# Side-chain changes in a minibinder against ribosome-binding factor A

The binder covered one face of the C-terminal helix of bacterial ribosome-binding factor A, a stripe of hydrophobic side chains bordered by charged ones. It also reached the neighbouring β-sheet and the N-terminus.

Target: MSKRTEQIGGIIAKIISKILRDEIRDPRLGGLITITGVDVSKDLRNARVYWSVIGDEEVWREAEDGFKKAKGYIQRLVAQRLILKVTPRLEFVPDHTMERAQRIEMIIEELTHKDGE

Starting binder: DEEEEEIRRRAAELMREVREAYEELKEVGADPRVLEKFRELFEEFAKMPRYTSASLRIYAALLERFYYKAKEILAKAKQ

Co-folded model of the target and the binder:
Amino acid sequence: MSKRTEQIGGIIAKIISKILRDEIRDPRLGGLITITGVDVSKDLRNARVYWSVIGDEEVWREAEDGFKKAKGYIQRLVAQRLILKVTPRLEFVPDHTMERAQRIEMIIEELTHKDGE
Amino acid sequence: DEEEEEIRRRAAELMREVREAYEELKEVGADPRVLEKFRELFEEFAKMPRYTSASLRIYAALLERFYYKAKEILAKAKQ
Repeated sequence: MSKRTEQIGGIIAKIISKILRDEIRDPRLGGLITITGVDVSKDLRNARVYWSVIGDEEVWREAEDGFKKAKGYIQRLVAQRLILKVTPRLEFVPDHTMERAQRIEMIIEELTHKDGE
Repeated sequence: DEEEEEIRRRAAELMREVREAYEELKEVGADPRVLEKFRELFEEFAKMPRYTSASLRIYAALLERFYYKAKEILAKAKQ
């Protein structure tokens, strides 16, 4: 990933975070959603927007459905706020990093607790 | 980026070493419950996202913790 695509990704992440906080009324996107990263393609035509939410599997599924519904609207708002000739096409991807990290930590702790005293 | 490539190389080395520790634990007849937890960890690390800089760093940090714990357990098992 080039320095330019990283920079643009950071800008898109900030714009989307603000949109989610200020512009979205869909209850499926009403949870504590975090934009964890944005991966912009080298040709600047596509951007994968990684997101996470605090909650159980149903909360994650509702958020995924909410992003599908809101995609066009969010795309339009990003285009208005991003000063590029062509706005990258957004794809919203669930980021399960923290959930998986927590599970890994728990299993390592079980090793420490029982076998490492 | 150079920093991320170094993190990926280090993580690959750590994963090889924990898998080697697991095989040594099997050879010395370690507790089956400990072996099952190692296998569960291998499955969870395989599912761990690494597609952003943040997730890659978290992956590597957790793997380093697993590595040191694995070496500790192996050392105790060989006493």

The binder's second and third helices lay against target I104, I107, I108 and L111, and the loop joining them met target T97 and Y50. All structures and outcomes were computed, and none was confirmed by experiment. Each step changed binder residues in the incumbent, the best design up to that point.

## Step 1: E44Q and K69V

These changes were predicted to be harmless. In helix 2, Q44 replaced salt bridges to target R100 and R103 with a hydrogen bond to R100. In helix 3, V69 kept lysine's contacts with target L111 and T112 and added I108. Neither charge seemed essential, but the incumbent stayed.

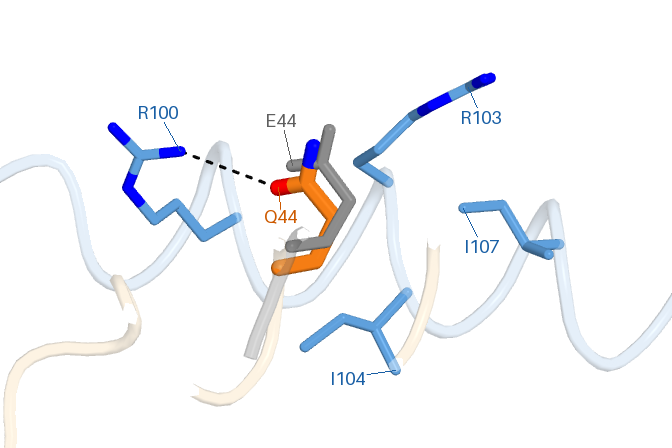
E44Q beside target R100, R103 and I104, with the old side chain gray, the new one orange and target residues blue. Here and below, any dashes link polar atoms that lie close in one sampled model; only those that persist from model to model count as bonds in the text.

## Step 2: V34P, L41I and Y51H

The variant came out level in the prediction and was not kept. Position 34 still only grazed target L111. I41 retained target I107 but lost I104 and I108, while H51 stayed against target Y50 without tyrosine's hydrogen bond to D95. Together, these losses appeared tolerable.

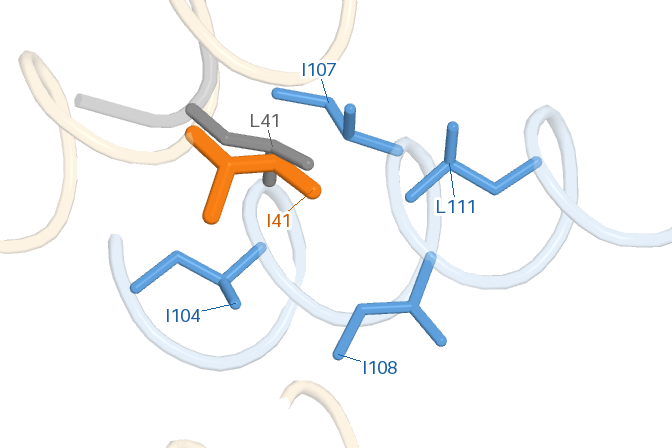
L41I with target I104, I107, I108 and L111.

## Step 3: Y51G and S55Q

This pair came out ahead in the prediction and became the incumbent. Glycine gave up the loop tyrosine's contacts with target Y50 and D95. Q55, in helix 3, lay against Y50 where serine had met T97, and binder P49 made the same switch. Removing the ring may have let the loop settle around Y50, though neither change was tested alone.

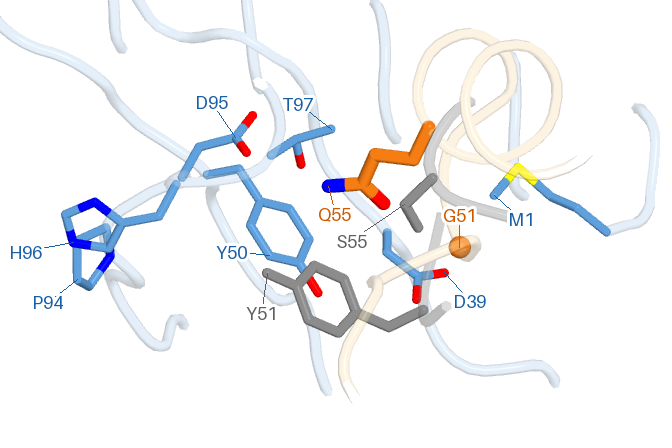
Y51G and S55Q near target Y50, D95 and T97.

## Step 4: F66W

Tryptophan was predicted to be harmless but was not adopted. Phenylalanine had only brushed target I108 and L111. The larger ring rested on I108 while binder K69 lost L111, perhaps an even trade.

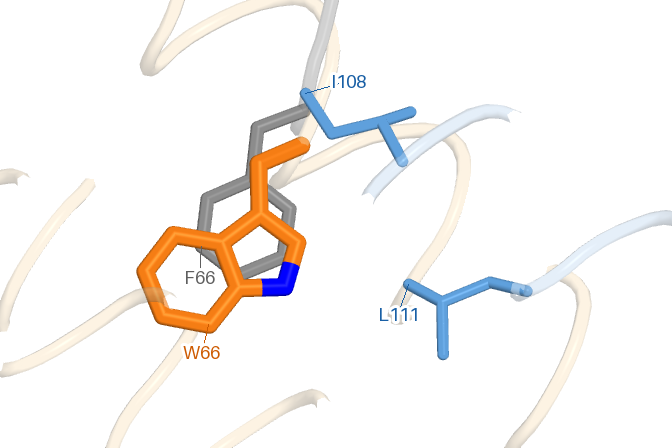
F66W with target I108 and L111.

## Step 5: E40D and Q55K

The prediction put this pair behind the incumbent. The shorter D40, in helix 2, largely withdrew from target I107. K55 kept target Y50 and formed a salt bridge with D95, but binder P49 lost Y50 and T52 lost G37. The new ion pair may not have repaid the looser packing.

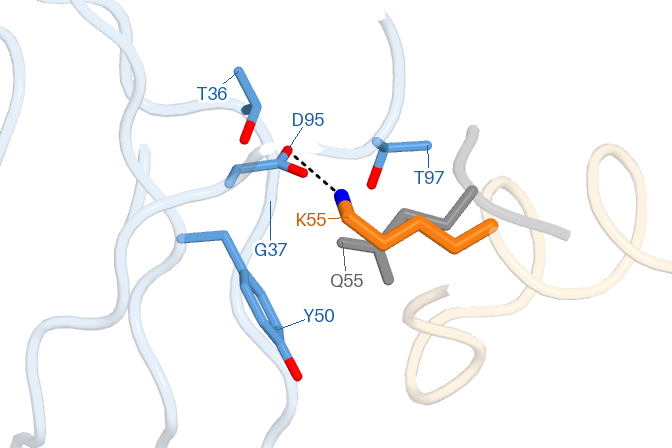
Q55K near target G37, Y50 and D95.

## Step 6: E44Q and F66R

This variant fell far behind in the prediction. No reliable binding arrangement emerged, so its contacts could not be read. Because E44Q had been tolerated in step 1, the likelier cause was F66R, which put a charge where phenylalanine had bordered hydrophobic target I108 and L111.

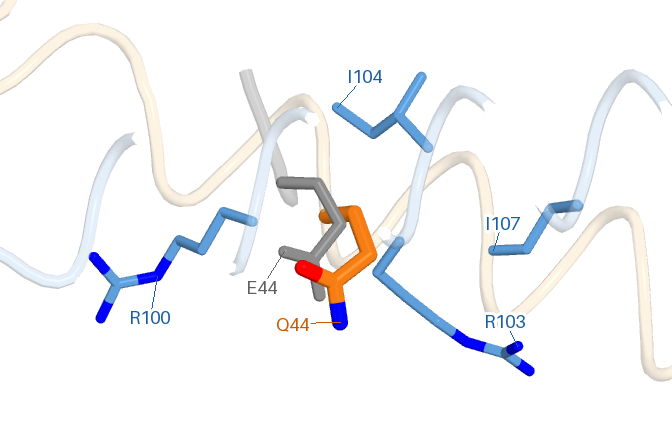
E44Q with target R100, R103, I104 and I107.

## Step 7: R8M and K37L

The predicted effect was neutral, and the incumbent remained. Position 8, in helix 1, lost its faint contact with target M1. L37, in helix 2, gave up a salt bridge to target E110 but still lay against I107, E110 and L111, suggesting that leucine could substitute for lysine's hydrocarbon stem.

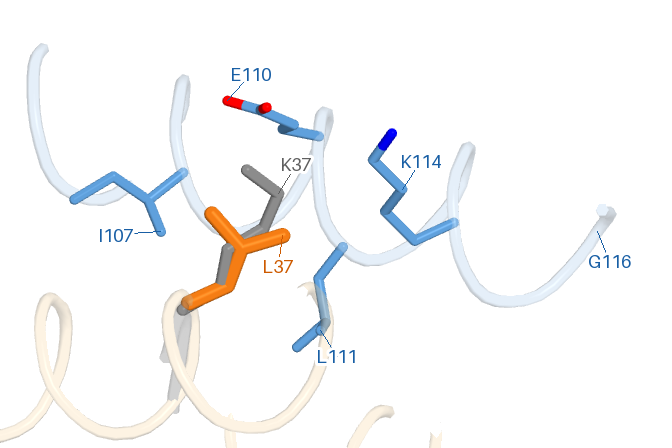
K37L beside target I107, E110 and L111.

## Step 8: E44M and F45Q

These helix 2 changes were predicted to be very harmful. M44 lost the salt bridges to target R100 and R103 and the contact with I104, which polar Q45 scarcely reached in phenylalanine's place. The binder shifted, with F38 leaving target L111 and L41 leaving I107. Since position 44 had tolerated losing its charge, uncovering I104 was a plausible cause.

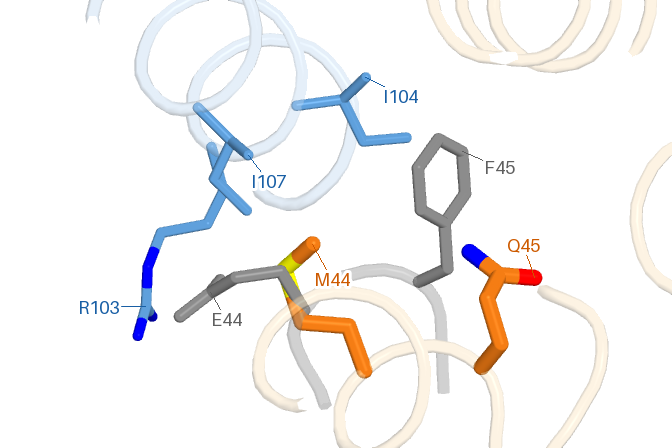
E44M and F45Q with target R103, I104 and I107, the old binder superimposed on the new.

## Step 9: E4H

Histidine was predicted to be helpful and was carried forward. The helix 1 glutamate had sat close to target E6, a like charge. H4 touched M1 and E6 only lightly, so the gain probably came from relieving repulsion.

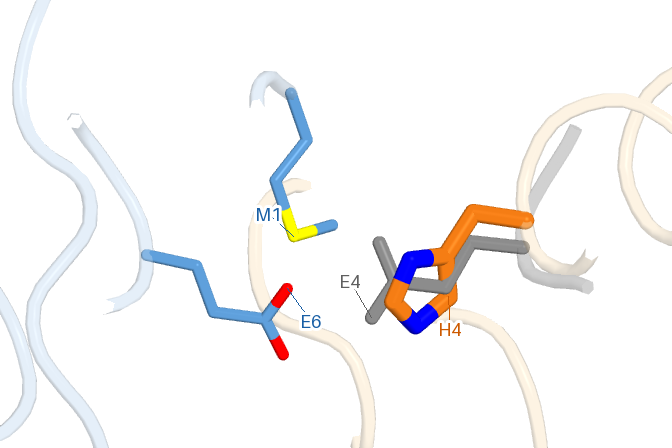
E4H near target M1 and E6.

## Step 10: K47R and K69A

The pair finished level in the prediction and was set aside. R47, at the end of helix 2, preserved both the contact and the like-charge proximity with target R100. A69 lost most of lysine's packing against target I108, L111 and T112, suggesting that this position contributed little.

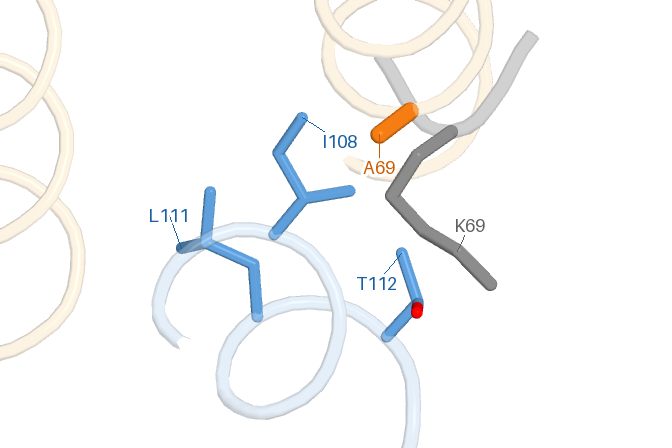
K69A with target I108, L111 and T112.

## Step 11: L62F and E72K

These helix 3 changes came out behind in the prediction. F62 kept target A101 and I104 but lost E105, and binder K69 lost L111. Position 72 had no stable target contact in either form, so a poorer fit of the rigid ring was the more likely explanation.

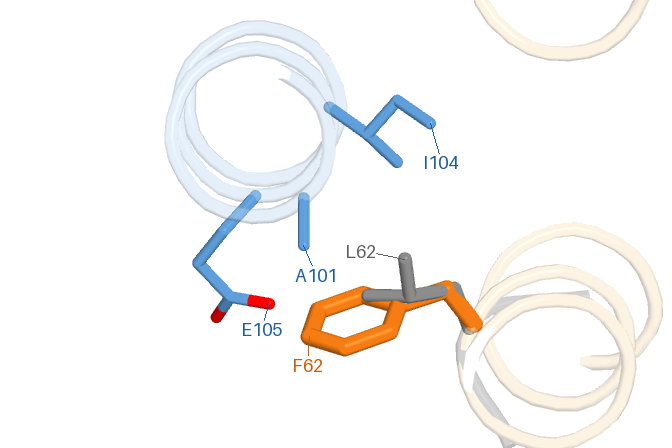
L62F against target A101, I104 and E105.

## Step 12: K37L

On its own, this change was predicted to be harmless, and the incumbent stood. Leucine again kept the packing against target I107, E110 and L111. Binder R33 took over the salt bridge to E110 and touched K114, possibly compensating for the lost charge.

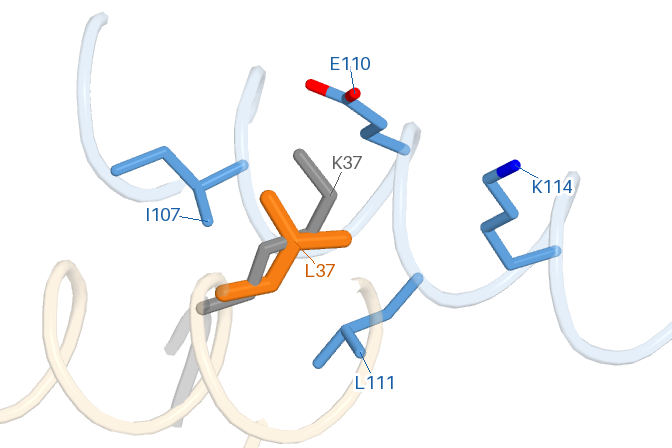
K37L with target I107, E110, L111 and K114.

## Step 13: H4L and E40M

The prediction showed no clear difference, so neither change was kept. L4 only grazed target E6, consistent with position 4 chiefly needing to avoid a negative charge. M40 lost a salt bridge to target R103 but still covered I107.

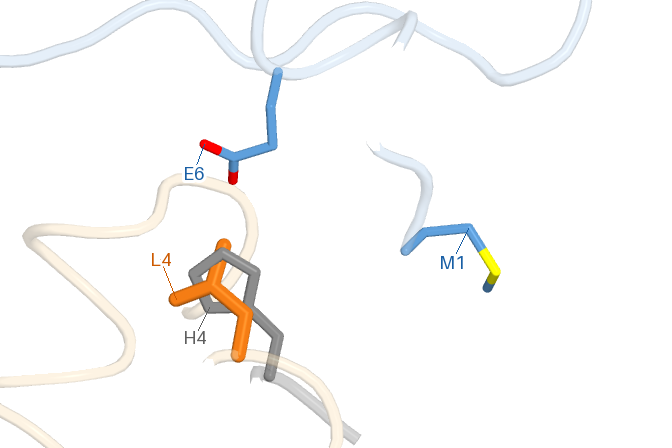
H4L near target M1 and E6.

## Step 14: Q55E and K69R

This combination came out far behind in the prediction. E55 left target Y50, while binder T52 lost G37 and Y50, and I58 lost T97. R69 kept lysine's contacts and added a hydrogen bond to the target L111 backbone. The damage thus centred on position 55, perhaps through repulsion from target D95, although the changes were not separated.

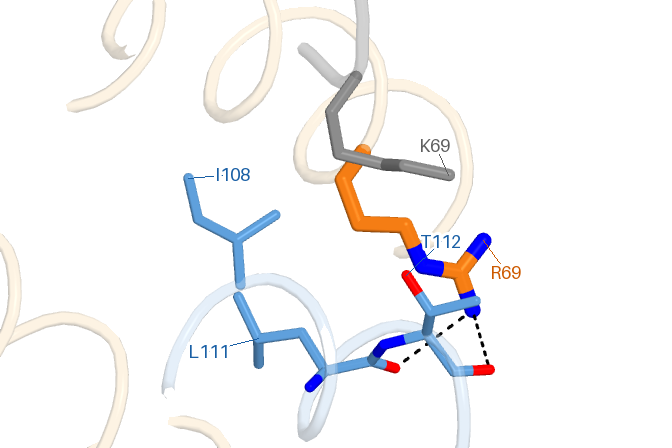
K69R with target I108, L111 and T112.

## Step 15: E40T and L41Y

The pair was predicted to be harmful. T40 kept target I107 but lost the R103 salt bridge, a loss tolerated in step 13. Y41 met target I104, I107 and I108 as leucine had, yet binder K37 lost I107 and K69 lost I108. The bulky ring may have crowded its neighbours.

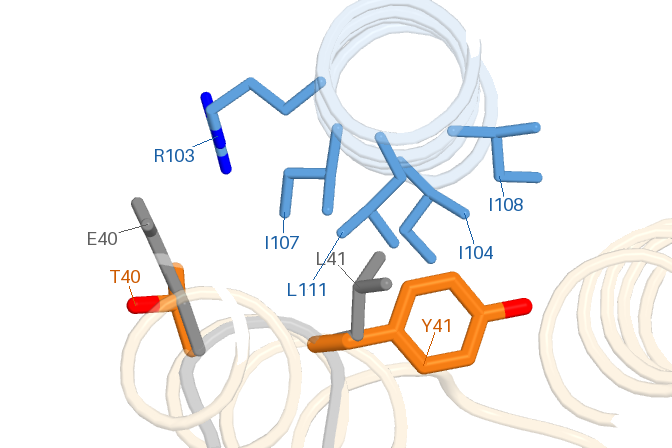
L41Y and E40T with target R103, I104, I107 and I108.

## Step 16: D1S and L41I

The variant came out ahead in the prediction and replaced the incumbent. The N-terminal aspartate had hardly touched target M1, whereas S1 made a backbone-to-backbone hydrogen bond with it and hydrogen-bonded to E6. I41 again kept only target I107. Since L41I had been part of a neutral variant in step 2, serine was the likelier contributor.

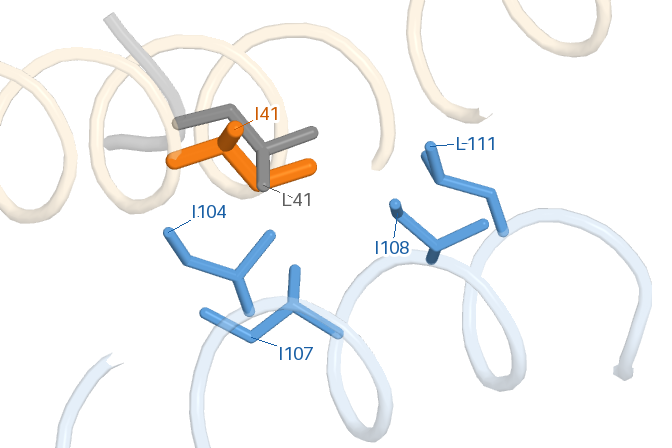
L41I with target I104, I107, I108 and L111.

## Step 17: R39Q, M48I and A54L

These changes were predicted to be helpful and were kept. Position 39 stayed off the target, I48 rested on target R100 as methionine had, and L54 newly brushed target T36. Binder K47 regained a backbone hydrogen bond to R100, and L56 met target M1. The contacts did not reveal which change mattered.

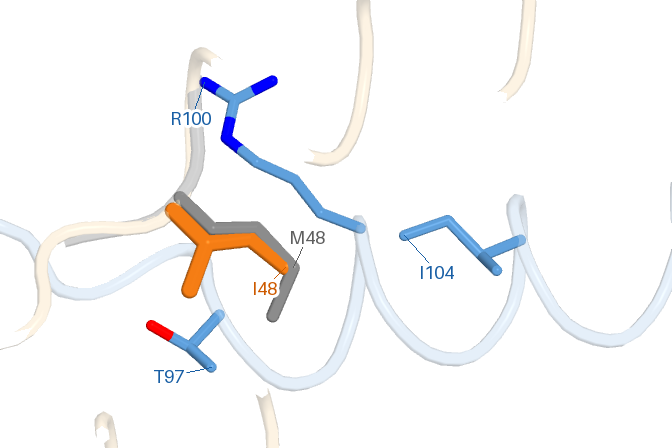
M48I with target T97, R100 and I104.

## The resulting design

The step 17 design was the best overall, far ahead of the start in the prediction and with a confidently modelled interface. It carried D1S, E4H, R39Q, L41I, M48I, Y51G, A54L and S55Q.

Final binder: SEEHEEIRRRAAELMREVREAYEELKEVGADPRVLEKFQEIFEEFAKIPRGTSLQLRIYAALLERFYYKAKEILAKAKQ

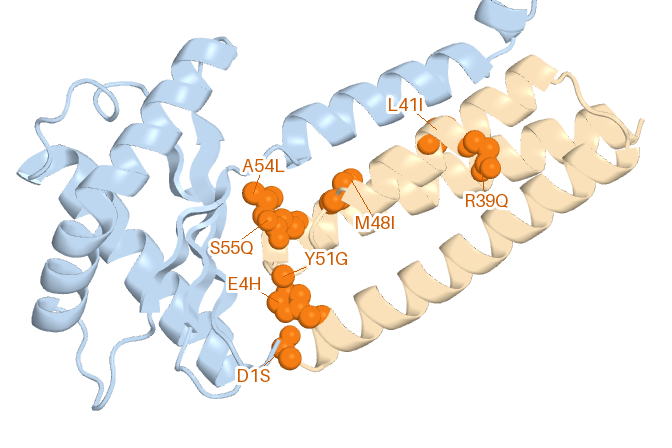
The final complex, with the target pale blue, the binder pale orange and side chains differing from the start as orange spheres.

## What the target wants from a binder

The predictions favored hydrophobic cover for target I104, I107, I108 and L111, supplied by binder F38, F45, L62, F66, I73 and leucine or isoleucine at 41. Variants with polar residues at 45 or 66, or aromatic rings at 41 or 62, fell behind, though each carried a second change.

At the sheet, the predictions favored glycine at 51 together with neutral glutamine at 55, against target Y50. Both variants with a charge at 55 lost ground. Near target M1 and E6, they favored non-acidic residues at binder positions 4 and, less certainly, 1.

Bordering salt bridges from binder 37, 40 and 44 appeared individually dispensable where packing survived, and position 69 accepted smaller side chains. Overall, the predictions favored preserving the hydrophobic fit and keeping acidic side chains away from target E6.